A minibinder against an Lrp/AsnC family transcriptional regulator

The target was an Lrp/AsnC family transcriptional regulator from a Candidatus Bathyarchaeota archaeon.

Target sequence: MTYGCVLINVSNGKVAQVLEKVKKIDGVIDAFECFGRFDIVVLIQTSDISELAMLTAEINSIDGVDKTETLVAS

Starting binder: DKELKRFLKLVDRRLKKLGFSKKNRKKVKKIVRRVHKRSSKKRFAKNRKTIIGLLKFAEKLQNAGKPMSPKQFIALMEKVFPD

Structure prediction before any mutation:
């Protein structure tokens, strides 16, 4: 199993919408609003690093997502 | 500040349960103090919620048998609250 953390910046007024969409994605264990440099923090679990990359690409494609950064737990 | 002192004790307790050394707990607390210094009272209340959320993240990983190392947690804190 591979664990990762995706840090998301969203467009103004889109936090709730993006948060709800992210929570529905397979492999997302938890997601919450963040009050720092990023707007949303997402904890993900996938079978391998390739699946983690695909999941992060899916997050990047959500309407309202401006920027993401991914941290992989080892 | 009495509120900061109480919050730092809570953070320290949770980090100790996560297995953080005294050295690594001091590093995290230094970041918390920096966040407090740079935040208004209202902003710090929100930042406390974020810090708790990050601790819960680390606790979920520990309970799943894949603990986040102290180095990884500190890096996460630095990304969310950069210097």
């Amino acid at each position: 199993m591979t664990y990762g953390c995706v840090l998301i910046n969203v467009s103004n007024g889109k936090v709730a919408q993006v948060l709800e969409k992210v929570k529905k994605i397979d492999g997302v264990i938890d997601a919450f609003e963040c009050f720092g440099r990023f707007d949303i923090v997402v904890l993900i679990q996938t079978s391998d690093i390739s699946e983690l990359a695909m999941l992060t690409a899916e997050i990047n494609s959500i309407d309202g997502v401006d920027k993401t950064e991914t941290l992989v737990a080892s | 500040d009495k509120e900061l002192k109480r919050f730092l004790k809570l953070v320290d307790r949770r980090l100790k349960k996560l297995g953080f050394s005294k050295k690594n707990r001091k590093k995290v607390k230094k970041i918390v103090r920096r966040v407090h210094k740079r935040s208004s009272k209202k902003r710090f209340a929100k930042n406390r919620k974020t810090i708790i959320g990050l601790l819960k993240f680390a606790e979920k990983l520990q309970n799943a048998g894949k603990p986040m190392s102290p180095k990884q947690f500190i890096a996460l804190m630095e990304k969310v609250f950069p210097d």

All structures and binding effects described here were predicted by computation, and none was measured.

The first variant changed K to R at position 46, in binder helix 3, where the lysine lay against target F35. It was predicted to engage the target far less tightly than the starting design, which remained the reference. No reliable binding pose emerged, so there were no contacts to explain why keeping the positive charge was not enough.

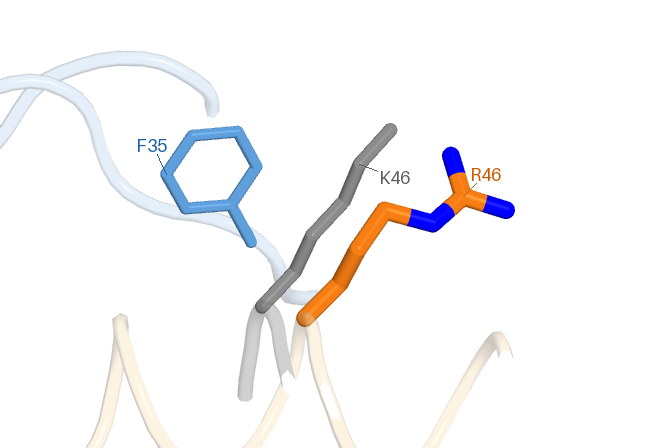
K to R at position 46 beside target F35, with the old side chain gray, the new one orange and the target blue. Only one of the repeated predictions is pictured each time, with dashes for its possible hydrogen bonds; the text counts only contacts that most of the models share.

Next came K to L at position 79, in helix 4. This lysine touched target L7 and L71 and formed a salt bridge with target E69. When the substitution was modeled, the complex was greatly destabilized. The binder could not be placed with confidence, but leucine cannot form a salt bridge, and losing that pairing plausibly contributed.

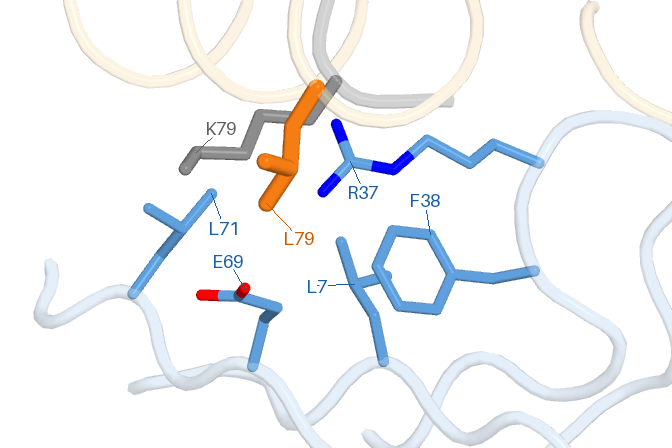
K to L at position 79, with target L7, R37, F38, E69 and L71.

The same lysine, with its bridge to target E69, was then changed from K to R at position 79. The prediction was much improved binding, and this variant became the reference. Arginine kept all the lysine's partners, while binder K60 gained packing with target D30, binder M68 reached target Y3, and binder K66 moved from target Y3 to M1. The broader guanidinium group may have paired more comfortably with the carboxylate.

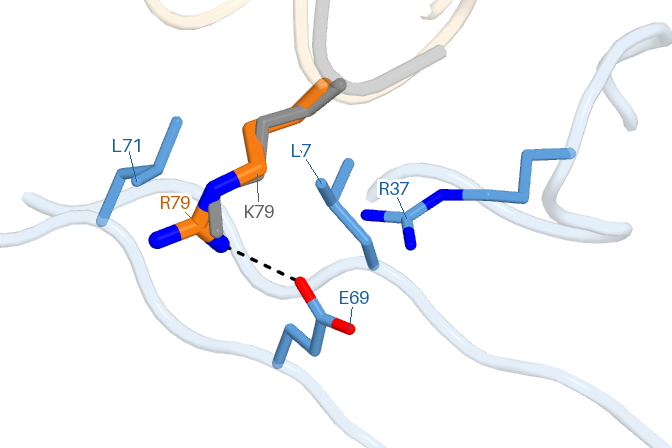
K to R at position 79, with target L7, R37, E69 and L71.

K to Y at position 42 replaced a helix 3 lysine that had no persistent contact with the target. The binder bearing it was predicted to hold the target far more tightly than the reference did, and the substitution was carried forward. The pose shifted, bringing binder Y42, R43 and N47 against target F35. Binder N47 took over from T50 in hydrogen bonding to that residue's backbone, and binder L54 left target F32 and V41. The gain may have come from removing the lysine and reseating the helix, rather than from the ring itself.

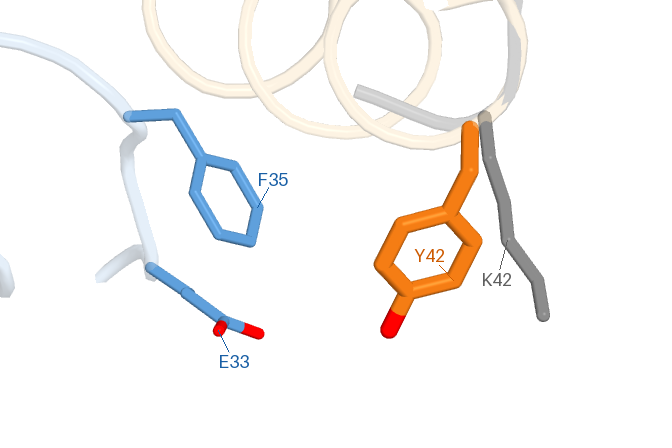
K to Y at position 42 near target E33 and F35, with the old binder laid onto the new pose.

The following variant combined R to E at position 43 with F to W at position 81. Binder R43 had rested on target F35, and binder F81, in the loop after helix 4, on target C34 and G36. Modeled together, the substitutions stabilized the complex, and both entered the reference. Binder E43 still touched target F35, while W81 traded the phenylalanine's packing for a hydrogen bond to the target's F35 backbone. That bond could have helped, as could less positive charge on a very basic helix, but the effects were not separated.

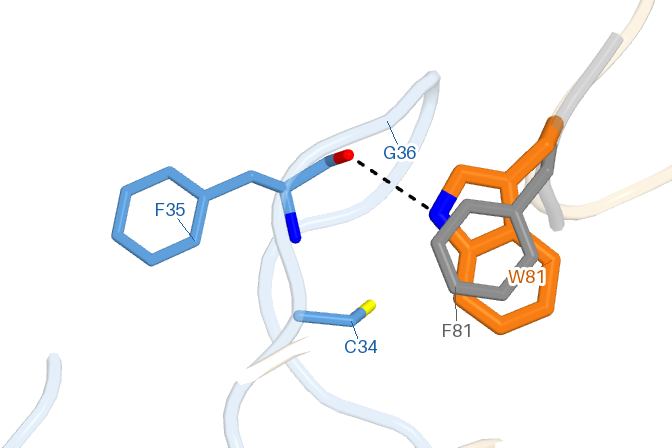
F to W at position 81, with target C34, F35 and G36.

Y to F at position 42 removed the hydroxyl from the ring lying on target F35. Predicted binding was essentially unaffected, and the reference kept its tyrosine. Phenylalanine made the same contact, suggesting that the hydroxyl contributed little.

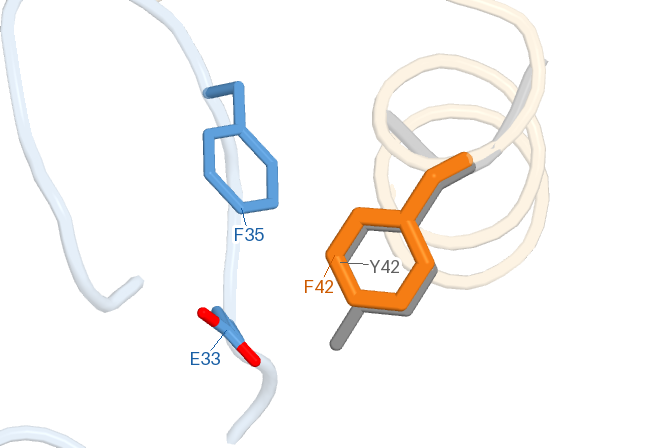
Y to F at position 42, with target E33 and F35.

Further along helix 3, L to Y at position 61 replaced a leucine that sat against Y3, on a strand of the target. This binder was predicted to engage far less tightly than the reference. The tyrosine kept that contact and added packing and a hydrogen bond with target Q45, so the contacts alone did not explain the loss. Perhaps the large, rigid ring was awkward to accommodate there.

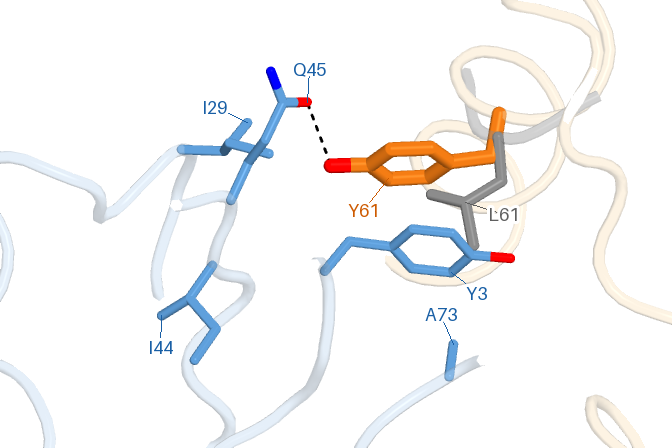
L to Y at position 61, with target Y3, I29, I44, Q45 and A73.

E to D at position 43 was paired with K to I at position 66. Binder E43 had touched target F35, while K66, in the loop after binder helix 3, lay on target Y3 and hydrogen bonded to the backbone of target M1. The modeled complex was destabilized, and neither substitution was kept. Aspartate still reached target F35, and isoleucine met target Y3 and Q45 without the hydrogen bond. Elsewhere, binder L76 gained target L7 and binder F57 lost target G4. The missing bond was a plausible cost, though the shorter acid could also have mattered.

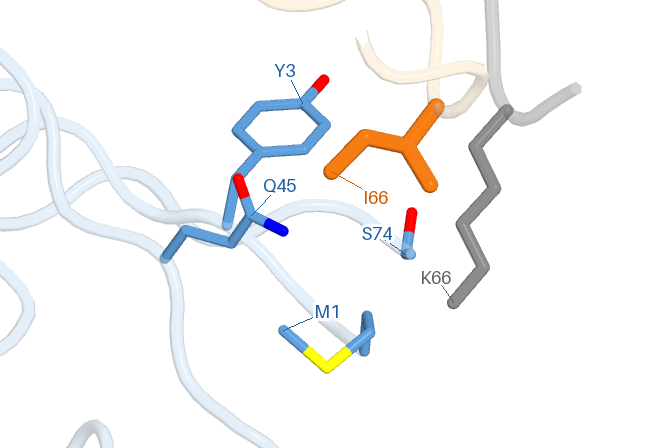
K to I at position 66, with target M1, Y3, Q45 and S74.

Another pair was L to I at position 61, against target Y3, and Q to H at position 72, where the helix 4 glutamine only grazed target V72 and A73. The net prediction was little change in binding, so the reference stood. Isoleucine stayed on target Y3, and histidine found no lasting partner. Binder F57 picked up target A73 as binder K66 came off target Y3. Both substitutions seemed tolerated, although opposing effects could have canceled.

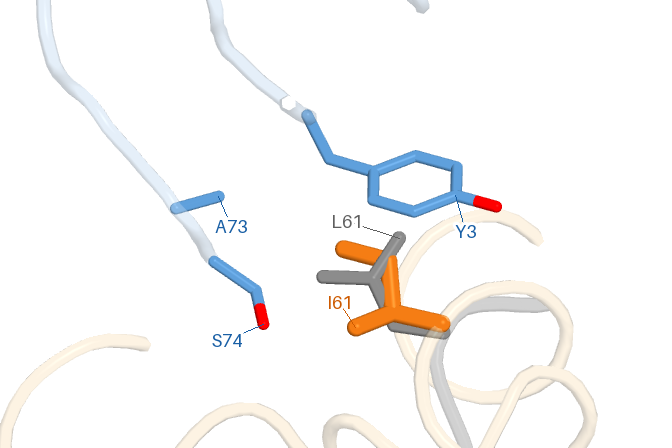
L to I at position 61, with target Y3, A73 and S74.

Y to S at position 42 took away the whole ring that lay on target F35. The resulting binder was expected to engage about as tightly as the reference, and was not carried forward. Serine made no persistent contact, but binder K46 formed a salt bridge with target E33, which may have compensated. With tyrosine, phenylalanine and serine all comparable, the earlier gain probably owed more to losing the lysine than to adding an aromatic group.

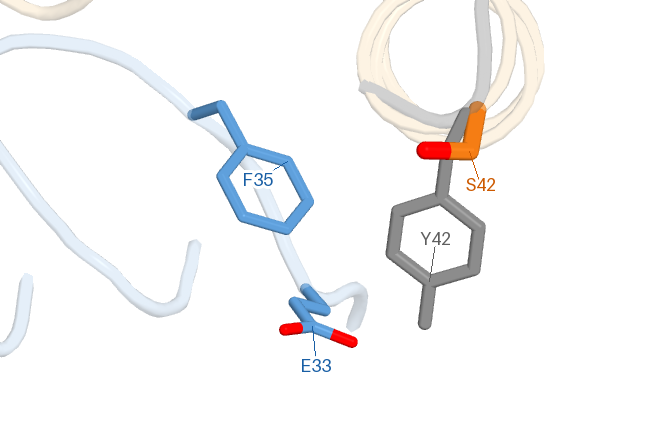
Y to S at position 42, with target E33 and F35.

F to I at position 57 came together with R to H at position 79. From helix 3, binder F57 had spread over target Y3, G4, C5, I29 and L43. Binder R79 had touched target L7, bridged to target E69 and made a backbone hydrogen bond with target R37, whose like charge was close by. In the model, the pair strongly destabilized the complex. Isoleucine reached target C5, F32 and L43, while histidine touched target L7 and L71 and kept the backbone bond but no salt bridge. Contacts also changed along helix 3, where Y42 lost its packing and N47 its hydrogen bond with target F35. Either substitution could have been responsible.

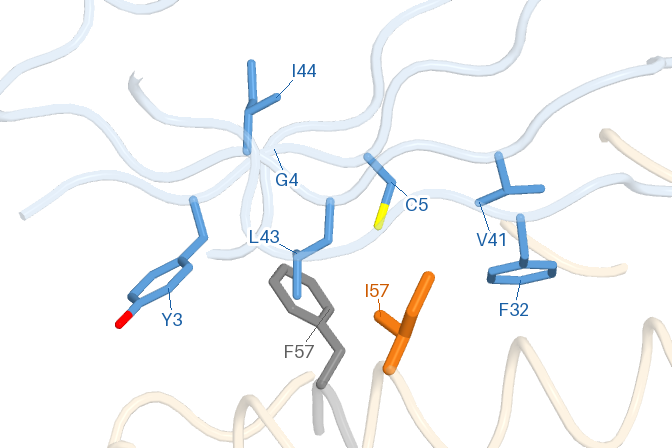
F to I at position 57, with target Y3, G4, C5, F32, V41, L43 and I44.

R to V at position 79 replaced that same bridging arginine, alongside P to Y at position 82, where the loop proline rested on target R37. The computed result was much poorer binding. Valine retained target L7 and the backbone bond but lost the salt bridge, and tyrosine scarcely reached target R37. The loss of charge echoed the leucine variant, although removing the proline could have hurt as well.

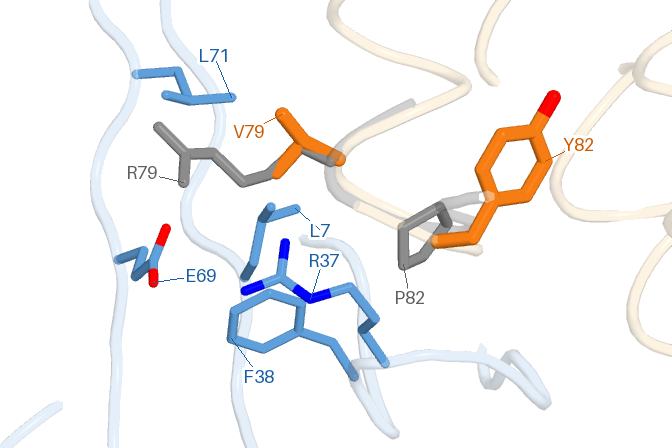
R to V at position 79 and P to Y at position 82, with target L7, R37, F38, E69 and L71.

N to D at position 47 and W to F at position 81 altered residues that each hydrogen bonded to the backbone of target F35, with the asparagine also packing there. This binder was predicted to hold on far less tightly than the reference. Both new side chains merely brushed target F35, binder Y42 left it, and binder T50 lost its packing with target F32 and its bond to the backbone of target E33. Neither new side chain can donate a hydrogen bond, which probably loosened the hold on this target loop, though their shares were unknown.

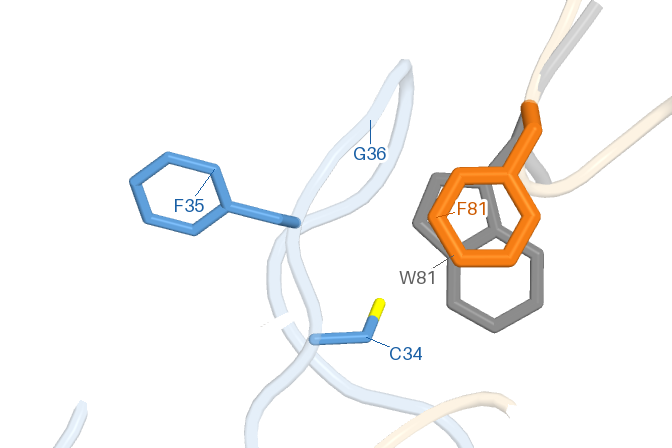
W to F at position 81, with target C34, F35 and G36.

R to E at position 79 reversed the charge of the residue that touched target L7 and lay between target E69 and R37. When this was modeled, the complex was about as stable as before, and arginine stayed in the reference. Glutamate kept the backbone bond, touched target L71 and formed a salt bridge with target R37, leaving target E69 as the nearby like charge. The site apparently offered a partner for either sign, which leucine and valine could not have used.

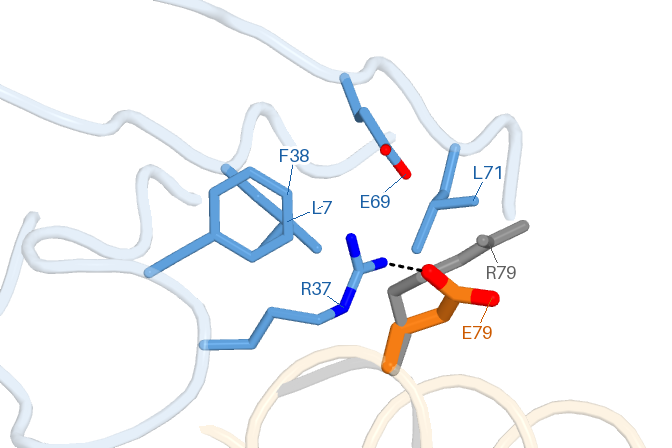
R to E at position 79, with target L7, R37, F38, E69 and L71.

F to V at position 57 changed only the ring that covered target Y3, G4, C5, I29 and L43. Predicted binding came out much poorer. Valine reached just target F32 and L43, and helix 3 rearranged much as in the variant with isoleucine here, again costing binder Y42 its packing and N47 its hydrogen bond at target F35. The phenylalanine seemed both to cover the strand surface and to set how the helix lay.

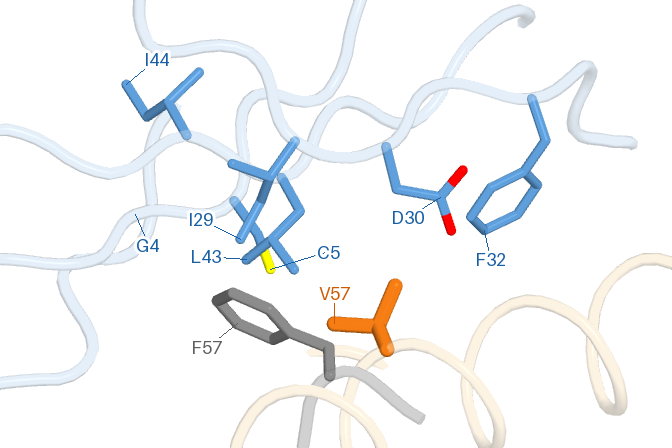
F to V at position 57, with target G4, C5, I29, D30, F32, L43 and I44.

Q to T at position 72 replaced the glutamine that skimmed target V72 and A73. The binder was predicted to engage about as tightly as the reference, which was retained. Threonine was equally peripheral, probably explaining the tolerance. Binder F57 exchanged target G4 for A73, and binder L61 gained target A73 and S74, with no evident net benefit.

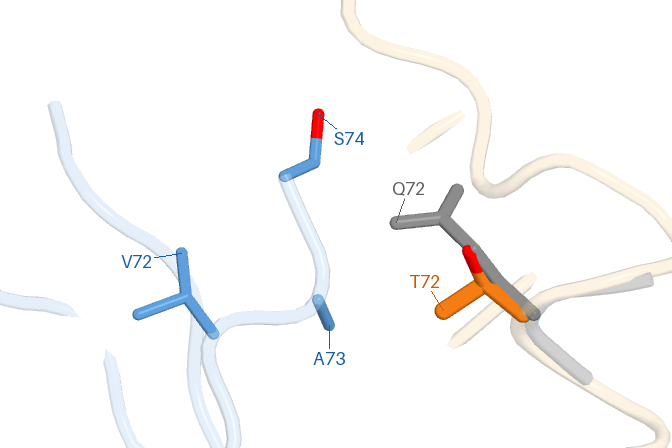
Q to T at position 72, with target V72, A73 and S74.

L to I at position 61 was also made alone, at the leucine facing target Y3. The modeled complex was essentially unaffected, and leucine was kept. Isoleucine held the same contact, while binder K60 replaced K66 against target Y3. Set beside the tyrosine result, this suggested a preference for a medium aliphatic side chain, with either branching.

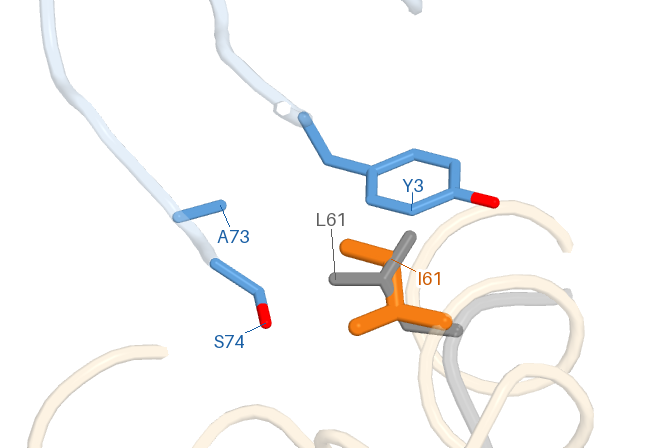
L to I at position 61, shown with target Y3, A73 and S74.

The best design overall carried K to Y at position 42, R to E at position 43, K to R at position 79 and F to W at position 81. It was predicted to bind far better than the start, with a confidently modeled interface.

Final binder: DKELKRFLKLVDRRLKKLGFSKKNRKKVKKIVRRVHKRSSKYEFAKNRKTIIGLLKFAEKLQNAGKPMSPKQFIALMERVWPD

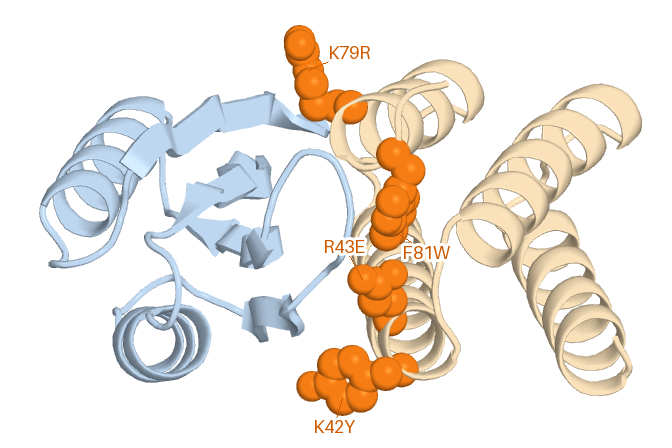
The whole final complex, with the target pale blue, the binder pale orange and side chains that differ from the start as orange spheres.

Taken together, the predictions favored a binder that covered the target's strands with hydrophobic side chains and hydrogen bonded to the backbone of its F35 to R37 loop. On the strands, that meant phenylalanine at binder position 57 and leucine or isoleucine at 61. At the loop, they favored the donors N47 and W81 on the binder, although the evidence came from paired substitutions, as it did for keeping binder E43, K66 and P82. Binder T50 and V80 also supplied packing and backbone bonds but were never varied. Position 79 did best with arginine or glutamate, able to pair with target E69 or R37 respectively, while 72 was permissive and 42 accepted each uncharged residue tried. The choices to avoid, by these predictions, were a smaller branched side chain at binder position 57, tyrosine at 61, an aliphatic residue at 79, lysine at 42 and arginine in place of lysine at 46.